# A minibinder against an AIG2-like protein

The target is an AIG2-like family protein from Pirellulaceae, possibly a single domain of it. Its binding site spans helices, strands and loops, mixing charged and hydrophobic side chains.

Target sequence: MPPKTQEIRHFFVYGTLCRGQCRANLWPARPLRITPAWTTGQLYGRADYPAMRPGTDRVNGECWEFDAAEMPLVIRTLDEIEGTNQPGERNLYDRVVTQVRLLEGSETLIPAFGYHYATDPLADGFHRIVPIGAESGVRWPGHSNQ

Starting binder, 72 residues: MKKVKFLSEEEAQKEIEKALKKGMSVGKFKEYVKELLFAASPDASPEEKYRQLNEIEVEYIKARREYKAAQQ

Backbone model:
């Protein structure tokens, strides 16, 4: 039985579902609020989308909040997009609960659903995105302009 | 070098239609089309292939929603 989530109504996203990214218009409901945010993890990049694993790096992204009534639809839709809990299939990503901090100075931790890559990203052609110096964390897309 | 579309819009639509009839998940569809794109266009950069993959995947997600709605 999963831990009680206290009616989680937030998603942390860090890739193609972020504003301005190619899947941003695929959300199935209008959010109440979108706030820049971060969580801890290890971020990996590939040209098409990122992957995250457990870790201690600061991973920057967005916190999307929804009305509780919309949450079943949003969970089902994102699970479908992320390849999570689909009948007869191994997960591509696992939905987890992660603690999120808003970049707007809040010290309050917000529990949010997030998606961790289910297997080894390096084996699937991703590369680790490591922090650069004392900057404010890692993010995707890393700007690739070689 | 030449810029080559690895699947035409017509070819991509045919793959989408086949996958809808099979009830293929988004994840499975993505892996299948990735293999097609990488096999079909060895001269194109990985970045170009991934860009088209993303476009086709987005279209598949939209098509799945429409397909499910039409079955009401």
């Amino acid at each position: 039985m999963p831990p009680k989530t206290q009616e989680i109504r937030h998603f942390f996203v860090y890739g193609t579902l972020c504003r301005g990214q190619c899947r941003a218009n695929l959300w199935p409901a209008r959010p109440l609020r979108i706030t820049p945010a971060w969580t801890t993890g290890q971020l990996y990049g590939r040209a098409d989308y990122p992957a995250m694993r457990p870790g201690t790096d600061r991973v920057n992204g967005e916190c999307w909040e929804f009305d509780a009534a919309e949450m079943p639809l949003v969970i089902r839709t994102l699970d479908e997009i992320e390849g999570t809990n689909q009948p007869g299939e191994r997960n591509l990503y696992d939905r987890v609960v992660t603690q999120v901090r808003l970049l707007e100075g809040s010290e309050t931790l917000i529990p949010a659903f997030g998606y961790h890559y289910a297997t080894d990203p390096l084996a699937d052609g991703f590369h680790r995105i490591v922090p650069i110096g004392a900057e404010s964390g890692v993010r995707w897309p890393g700007h690739s302009n070689q | 070098m030449k810029k080559v579309k690895f699947l035409s819009e017509e070819e991509a639509q045919k793959e989408i239609e086949k996958a809808l009839k099979k009830g293929m998940s988004v994840g499975k569809f993505k892996e299948y089309v990735k293999e097609l794109l990488f096999a079909a266009s060895p001269d194109a950069s990985p970045e170009e292939k991934y860009r088209q993959l993303n476009e086709i995947e987005v279209e598949y997600i939209k098509a799945r929603r429409e397909y499910k709605a039409a079955q009401q």

All structures and binding outcomes here are computational predictions, and none comes from an assay. Each mutant is built on and compared with the baseline, the best design so far. Substitutions are always in the binder.

## The R46–D48 stretch and L26 of the target

The first mutant is K34Q. Binder K34, in helix 2, sits near the like-charged target R46. For this mutant, predicted affinity holds steady, and the baseline stays. Q34 only grazes R46, and binder N54 loses its hydrogen bond to the backbone of target D48. Any relief of repulsion seems small or offset.

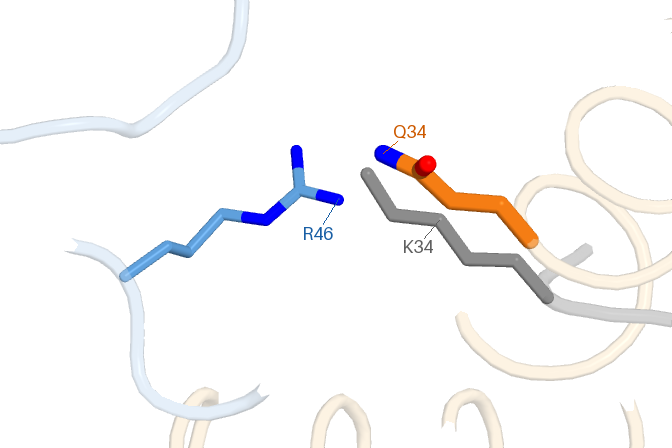
K34Q beside target R46, with the old side chain in gray, the new one in orange and target residues in blue. The close-ups each come from a single predicted structure, whose polar contacts are dashed; the text counts only contacts that most of the models share.

Y50F and R65T both fall in helix 3. Binder Y50 rests on target R46, A47 and D48, while binder R65 lies against target L26 and hydrogen-bonds to its backbone. The mutant is predicted to bind worse and is dropped. F50 keeps A47 and D48 but loses R46, the short T65 makes no steady contact, and binder N54 no longer rests on D48. Either substitution could be responsible.

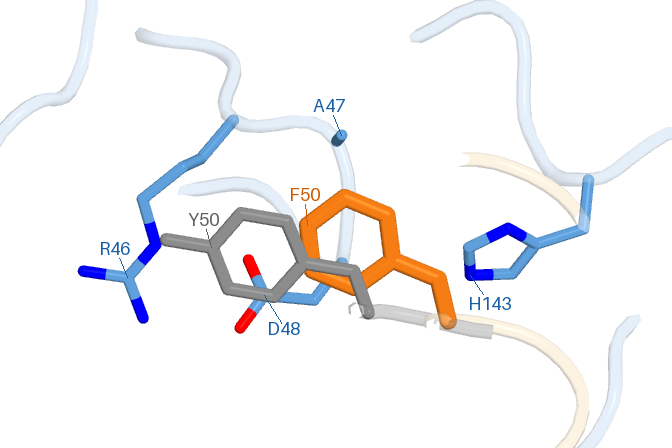
Y50F with target R46, A47, D48 and H143.

V58A shortens a helix 3 side chain that touches target L26. Compared with the baseline, it produces looser predicted binding. The mutant has no reliable modelled placement, but since the substitution stands alone, a reasonable inference is that this spot needs more hydrophobic bulk than alanine offers.

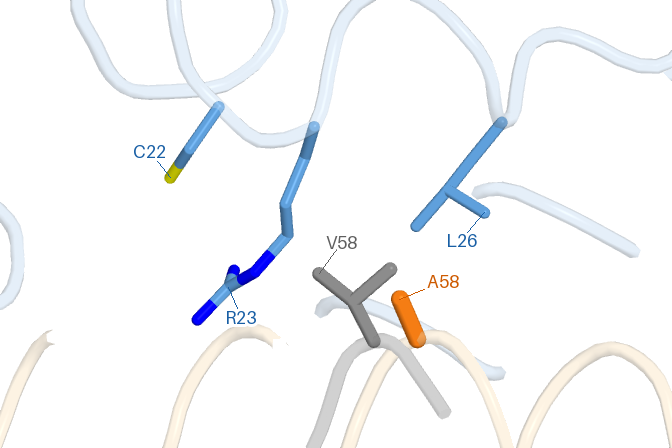
V58A with target C22, R23 and L26.

Consider S25R with Y50N. Binder S25, in a loop, hydrogen-bonds to target E89, and Y50 covers target R46 to D48. Predicted affinity is sharply lowered. The complex cannot be modelled with confidence, so the loss of the serine's bond and of the aromatic ring remain equally possible causes.

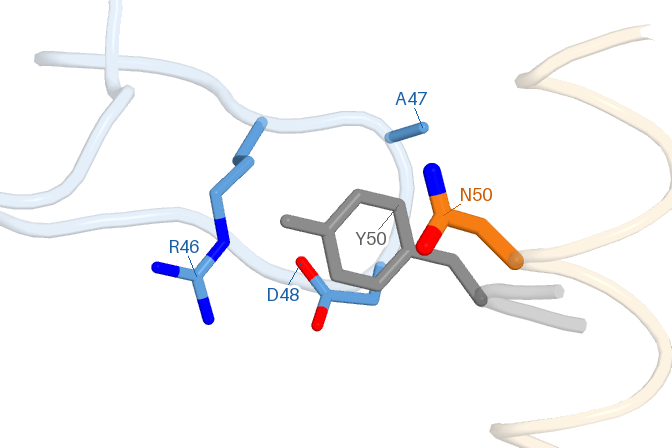
Y50N with target R46, A47 and D48.

## The central face around target R23 and E80

V26L and R65K alter binder V26, which meets target E80 from helix 2, and binder R65, which holds target L26. The predicted change in binding is a large decrease, with no dependable binding geometry. Both substitutions are conservative, which suggests that shape matters at one or both positions, beyond hydrophobicity or charge.

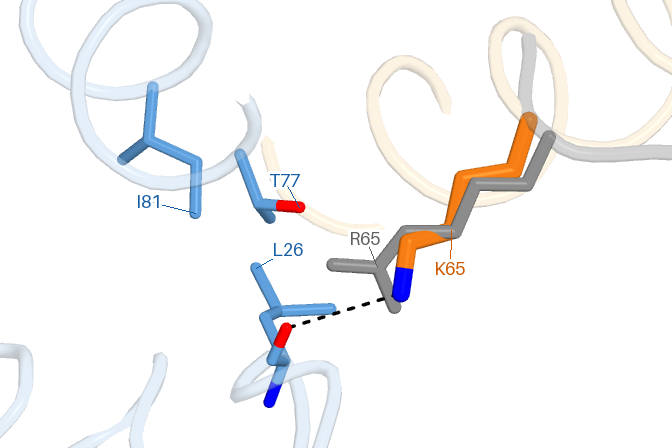
R65K with target L26, T77 and I81.

E57W and V58M change neighbors in helix 3: E57 forms a salt bridge with target R23, and V58 touches target L26. Predicted binding comes out far weaker than for the baseline. The placement is uncertain, though removing a charge pair while enlarging adjacent side chains could plausibly disrupt the fit.

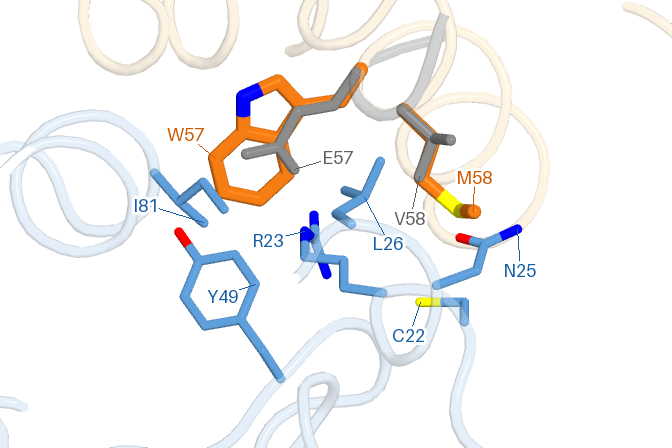
E57W and V58M, laid onto the earlier design's pose, with target residues including C22, R23, L26 and I81.

K28E reverses the charge of a helix 2 lysine lying against target E89, and E57Q neutralizes the partner of target R23. For this mutant, predicted affinity declines steeply, and no trustworthy arrangement emerges. Repulsion from E89 and loss of the salt bridge are both plausible reasons.

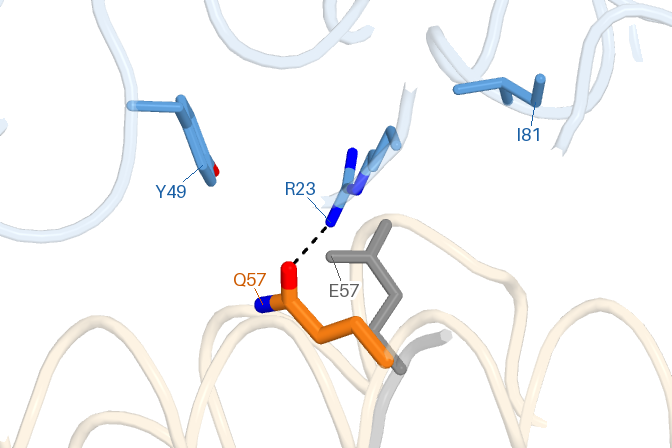
E57Q with target R23, Y49 and I81.

Y50R replaces the ring over target R46, A47 and D48. The mutant is predicted to bind worse and is set aside. R50 still touches R46 and D48 but brings positive charge close to R46, a likely penalty. Binder N54 also loses its hold on D48, although binder K30 gains a hydrogen bond to target Y49.

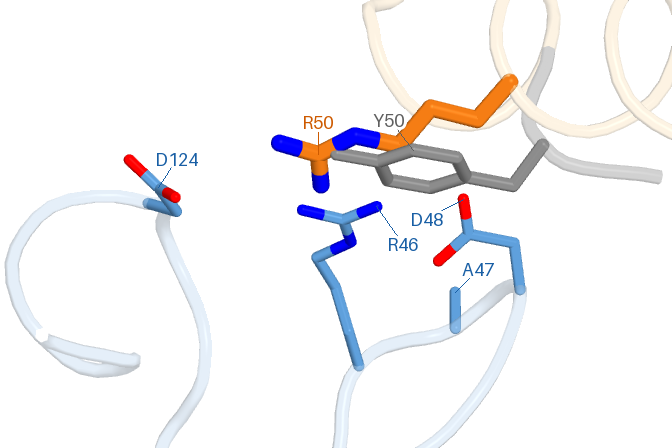
Y50R with target R46, A47, D48 and D124.

V26I adds a carbon to the binder valine that meets target E80. Compared with the baseline, it produces tighter predicted binding and becomes the new baseline. I26 keeps E80 and also reaches target I81, probably extending the hydrophobic contact while preserving valine's branching next to the backbone.

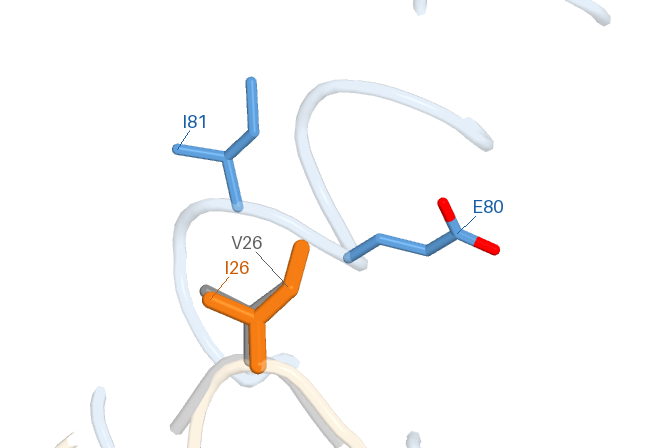
V26I with target E80 and I81.

Consider I26T with N54E. Binder I26 lies on target E80 and I81, while binder N54, in helix 3, hydrogen-bonds to target R23 and rests on target D48. Predicted affinity is greatly lowered, and the binder's position is unresolved. Threonine may be too small and polar for I81, or the new glutamate may be repelled by D48.

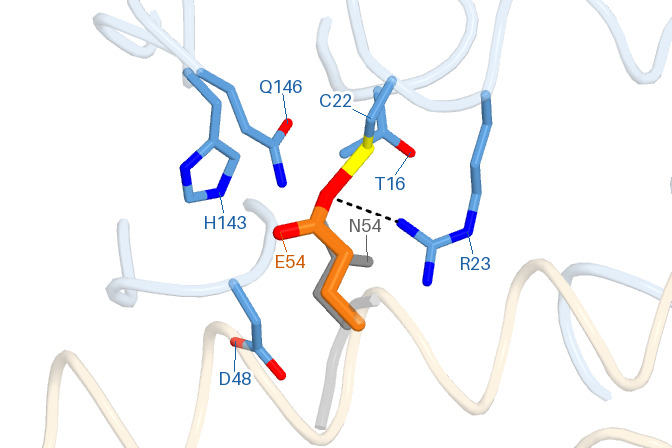
N54E with target residues including C22, R23, D48 and H143.

## Helix 2 and the target's C22–L26 segment

K30I and V58I come together. Binder K30 only brushes target Y49, I81 and L92, and V58 now rests on target R23. The predicted change in binding is a decrease, so the baseline stays. I30 makes no steady contact, while I58 spreads across target C22, R23 and L26. These contacts do not readily explain the loss.

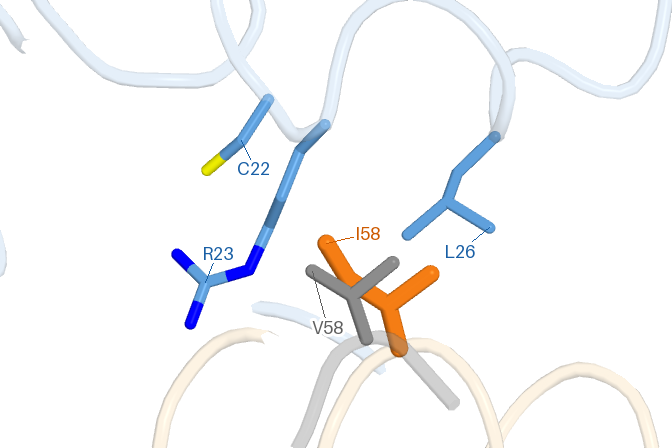
V58I with target C22, R23 and L26.

G27K and V58I change a helix 2 glycine with no steady target contact and the valine on target R23. Predicted binding comes out stronger than for the baseline, and both are carried forward. K27 lies along target G83 and L92 and hydrogen-bonds to the backbone of target R90; I58 again covers C22, R23 and L26. The contrast with the previous mutant suggests that K27 helps, that losing K30 hurts, or both. V58I's own effect is not isolated.

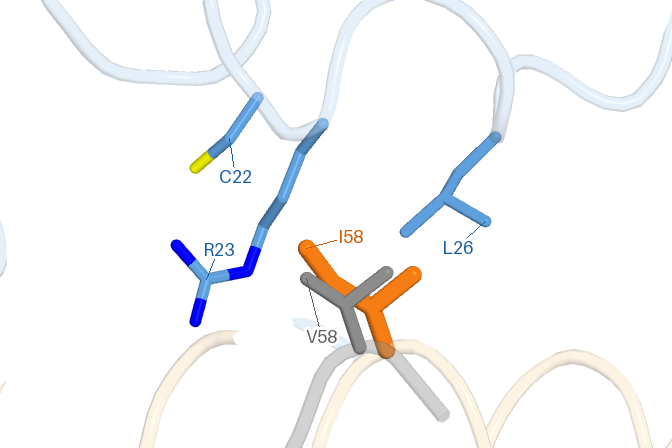
V58I with target C22, R23 and L26.

I26F and E57G replace the binder's isoleucine on target E80 and I81 and its salt-bridge partner for target R23. For this mutant, predicted affinity falls sharply. F26 trades E80 for R23 while keeping I81, and G57 has no steady contact. Binder K30 ends up near the like-charged R23, and binder K68 loses its salt bridge to E80. The ring may crowd the interface, and glycine may loosen the helix as well as remove the charge.

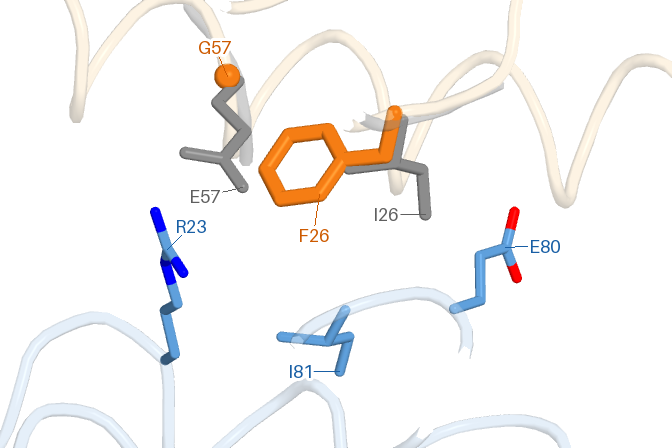
I26F and E57G with target R23, E80 and I81.

## Along helix 3

E57Q and R65E alter the salt bridge to target R23 and the arginine bonded to the backbone of target L26. The mutant is predicted to bind far worse and is dropped. Q57 still hydrogen-bonds to R23, but without a countercharge, and E65 sits near the acidic target E80. Binder K30 and K68 also approach target R23 and R76, respectively, so repulsion is a likely contributor.

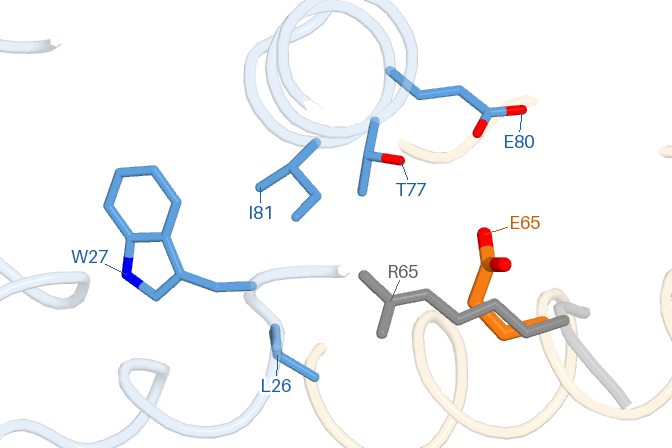
R65E with target L26, W27, T77, E80 and I81.

Y50V and E57L put aliphatic side chains in place of the tyrosine on target R46 and D48 and the glutamate paired with target R23. Compared with the baseline, they produce much looser predicted binding. V50 touches target A47, D48 and H143, while L57 scarcely reaches R23. Binder N54 leaves R23 and D48 for H143, and binder K30 nears R23, suggesting that the polar network around that arginine comes apart.

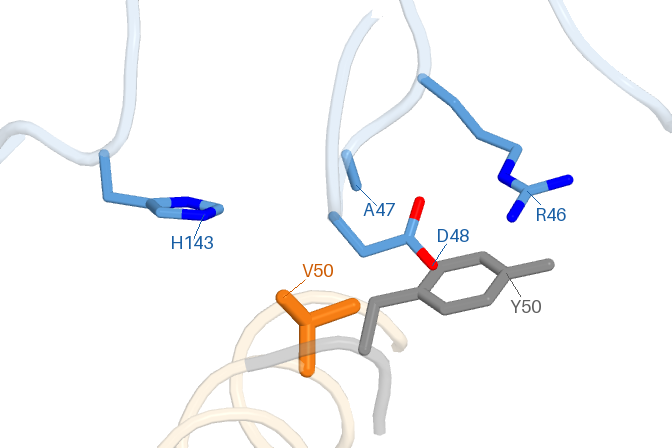
Y50V with target R46, A47, D48 and H143.

Consider K28N with R65L. Binder K28 lies against target E89, and R65 against target L26. Predicted affinity is lowered. N28 hydrogen-bonds to E89 and L65 touches target T77, but the bond to L26 is gone and binder I26 loses target I81. The new contacts apparently fail to make up for these losses.

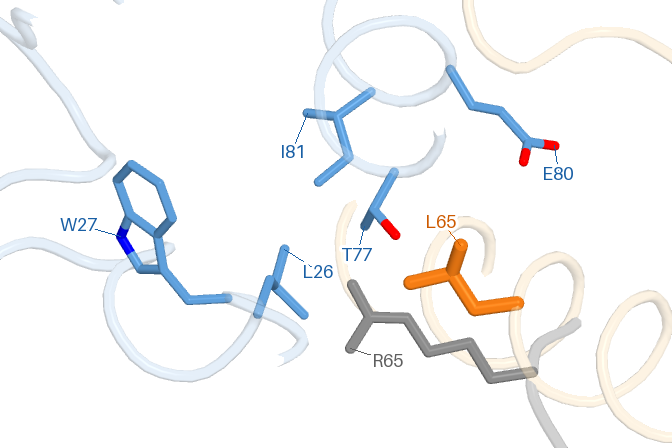
R65L with target L26, W27, T77, E80 and I81.

S45P and R65F change a loop serine with no steady target contact and the arginine on target L26. The predicted change in binding is an increase, and this mutant becomes the baseline. P45 also stays clear of the target, F65 settles on target T77 and I81, and binder K30 gains contact with target L92. The ring plausibly covers this patch better than leucine does, but proline may also contribute by stiffening the loop.

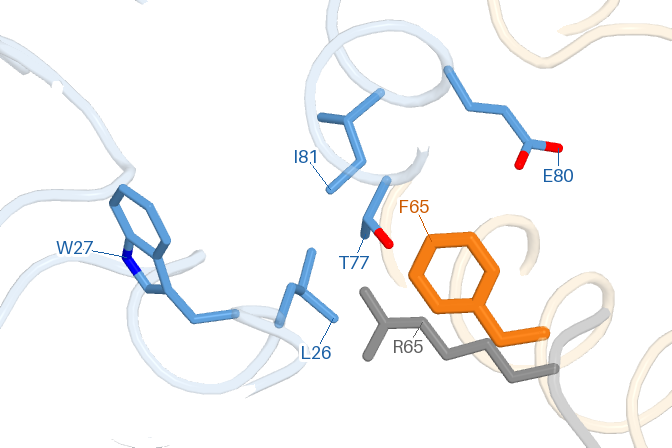
R65F with target L26, W27, T77, E80 and I81.

E47D and R64H lie toward opposite ends of helix 3. Binder E47 touches target A47, and R64 forms a salt bridge with target E80. Predicted binding comes out stronger than for the baseline, and both are kept. D47 retains A47, H64 hydrogen-bonds to E80, and binder F65 now also reaches E80. The shorter side chains may allow a closer fit, though neither can be credited alone.

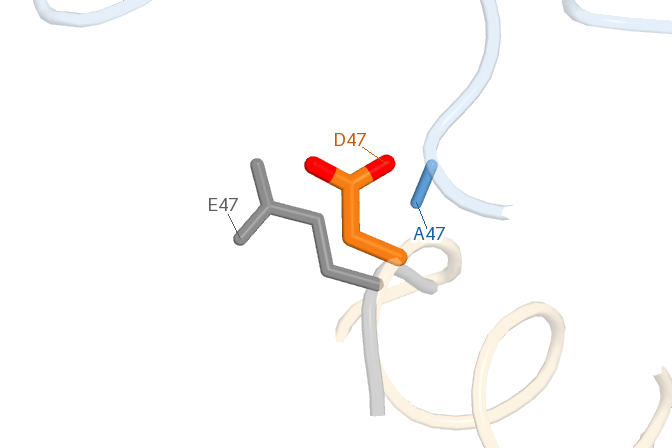
E47D with target A47.

Y50H and F65V shrink the binder's ring on target R46 and D48 and remove the one on target T77, E80 and I81. For this mutant, predicted affinity declines steeply. H50 keeps the tyrosine's contacts, but V65 hardly reaches T77, binder H64 loses its bond to E80, and binder K30 leaves target L92. This points toward position 65, although Y50H may share the cost.

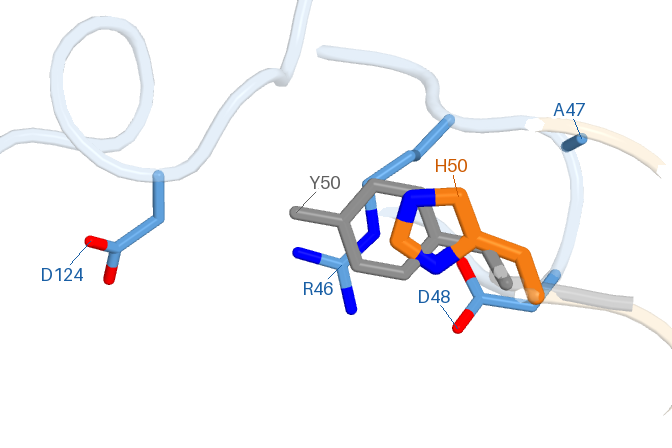
Y50H with target R46, A47, D48 and D124.

## The whole interface

The best design carries V26I, G27K, S45P, E47D, V58I, R64H and R65F. It is predicted to bind far better than the start, with a confidently modelled interface.

Final sequence: MKKVKFLSEEEAQKEIEKALKKGMSIKKFKEYVKELLFAASPDAPPDEKYRQLNEIEIEYIKAHFEYKAAQQ

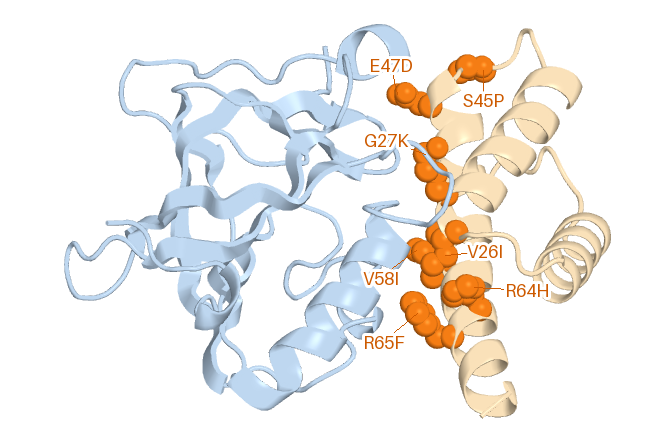
The final complex, with the target in pale blue, the binder in pale orange and side chains that differ from the start as orange spheres.

The predictions favor hydrophobic cover over target I81 and its neighbors, supplied by binder I26, I61 and F65. Isoleucine at 26 is the only gain isolated by a single substitution. At binder position 58 they favor a branched hydrophobic side chain over alanine, and at 50 a tyrosine across target R46 and D48.

Around these contacts, the predictions favor matched polar partners. Binder E57 and N54 hold target R23, and every mutant replacing E57 fares far worse, though always alongside another substitution. Binder H64 and K68 engage target E80, while S25, K27, K28 and K30 line the target's E89–L92 loop.

The predictions argue against positive charge at binder position 50. Less certainly, because the evidence comes from paired substitutions, they disfavor acidic residues at binder positions 28, 54 and 65, small side chains at 65, and leucine, threonine or phenylalanine at 26.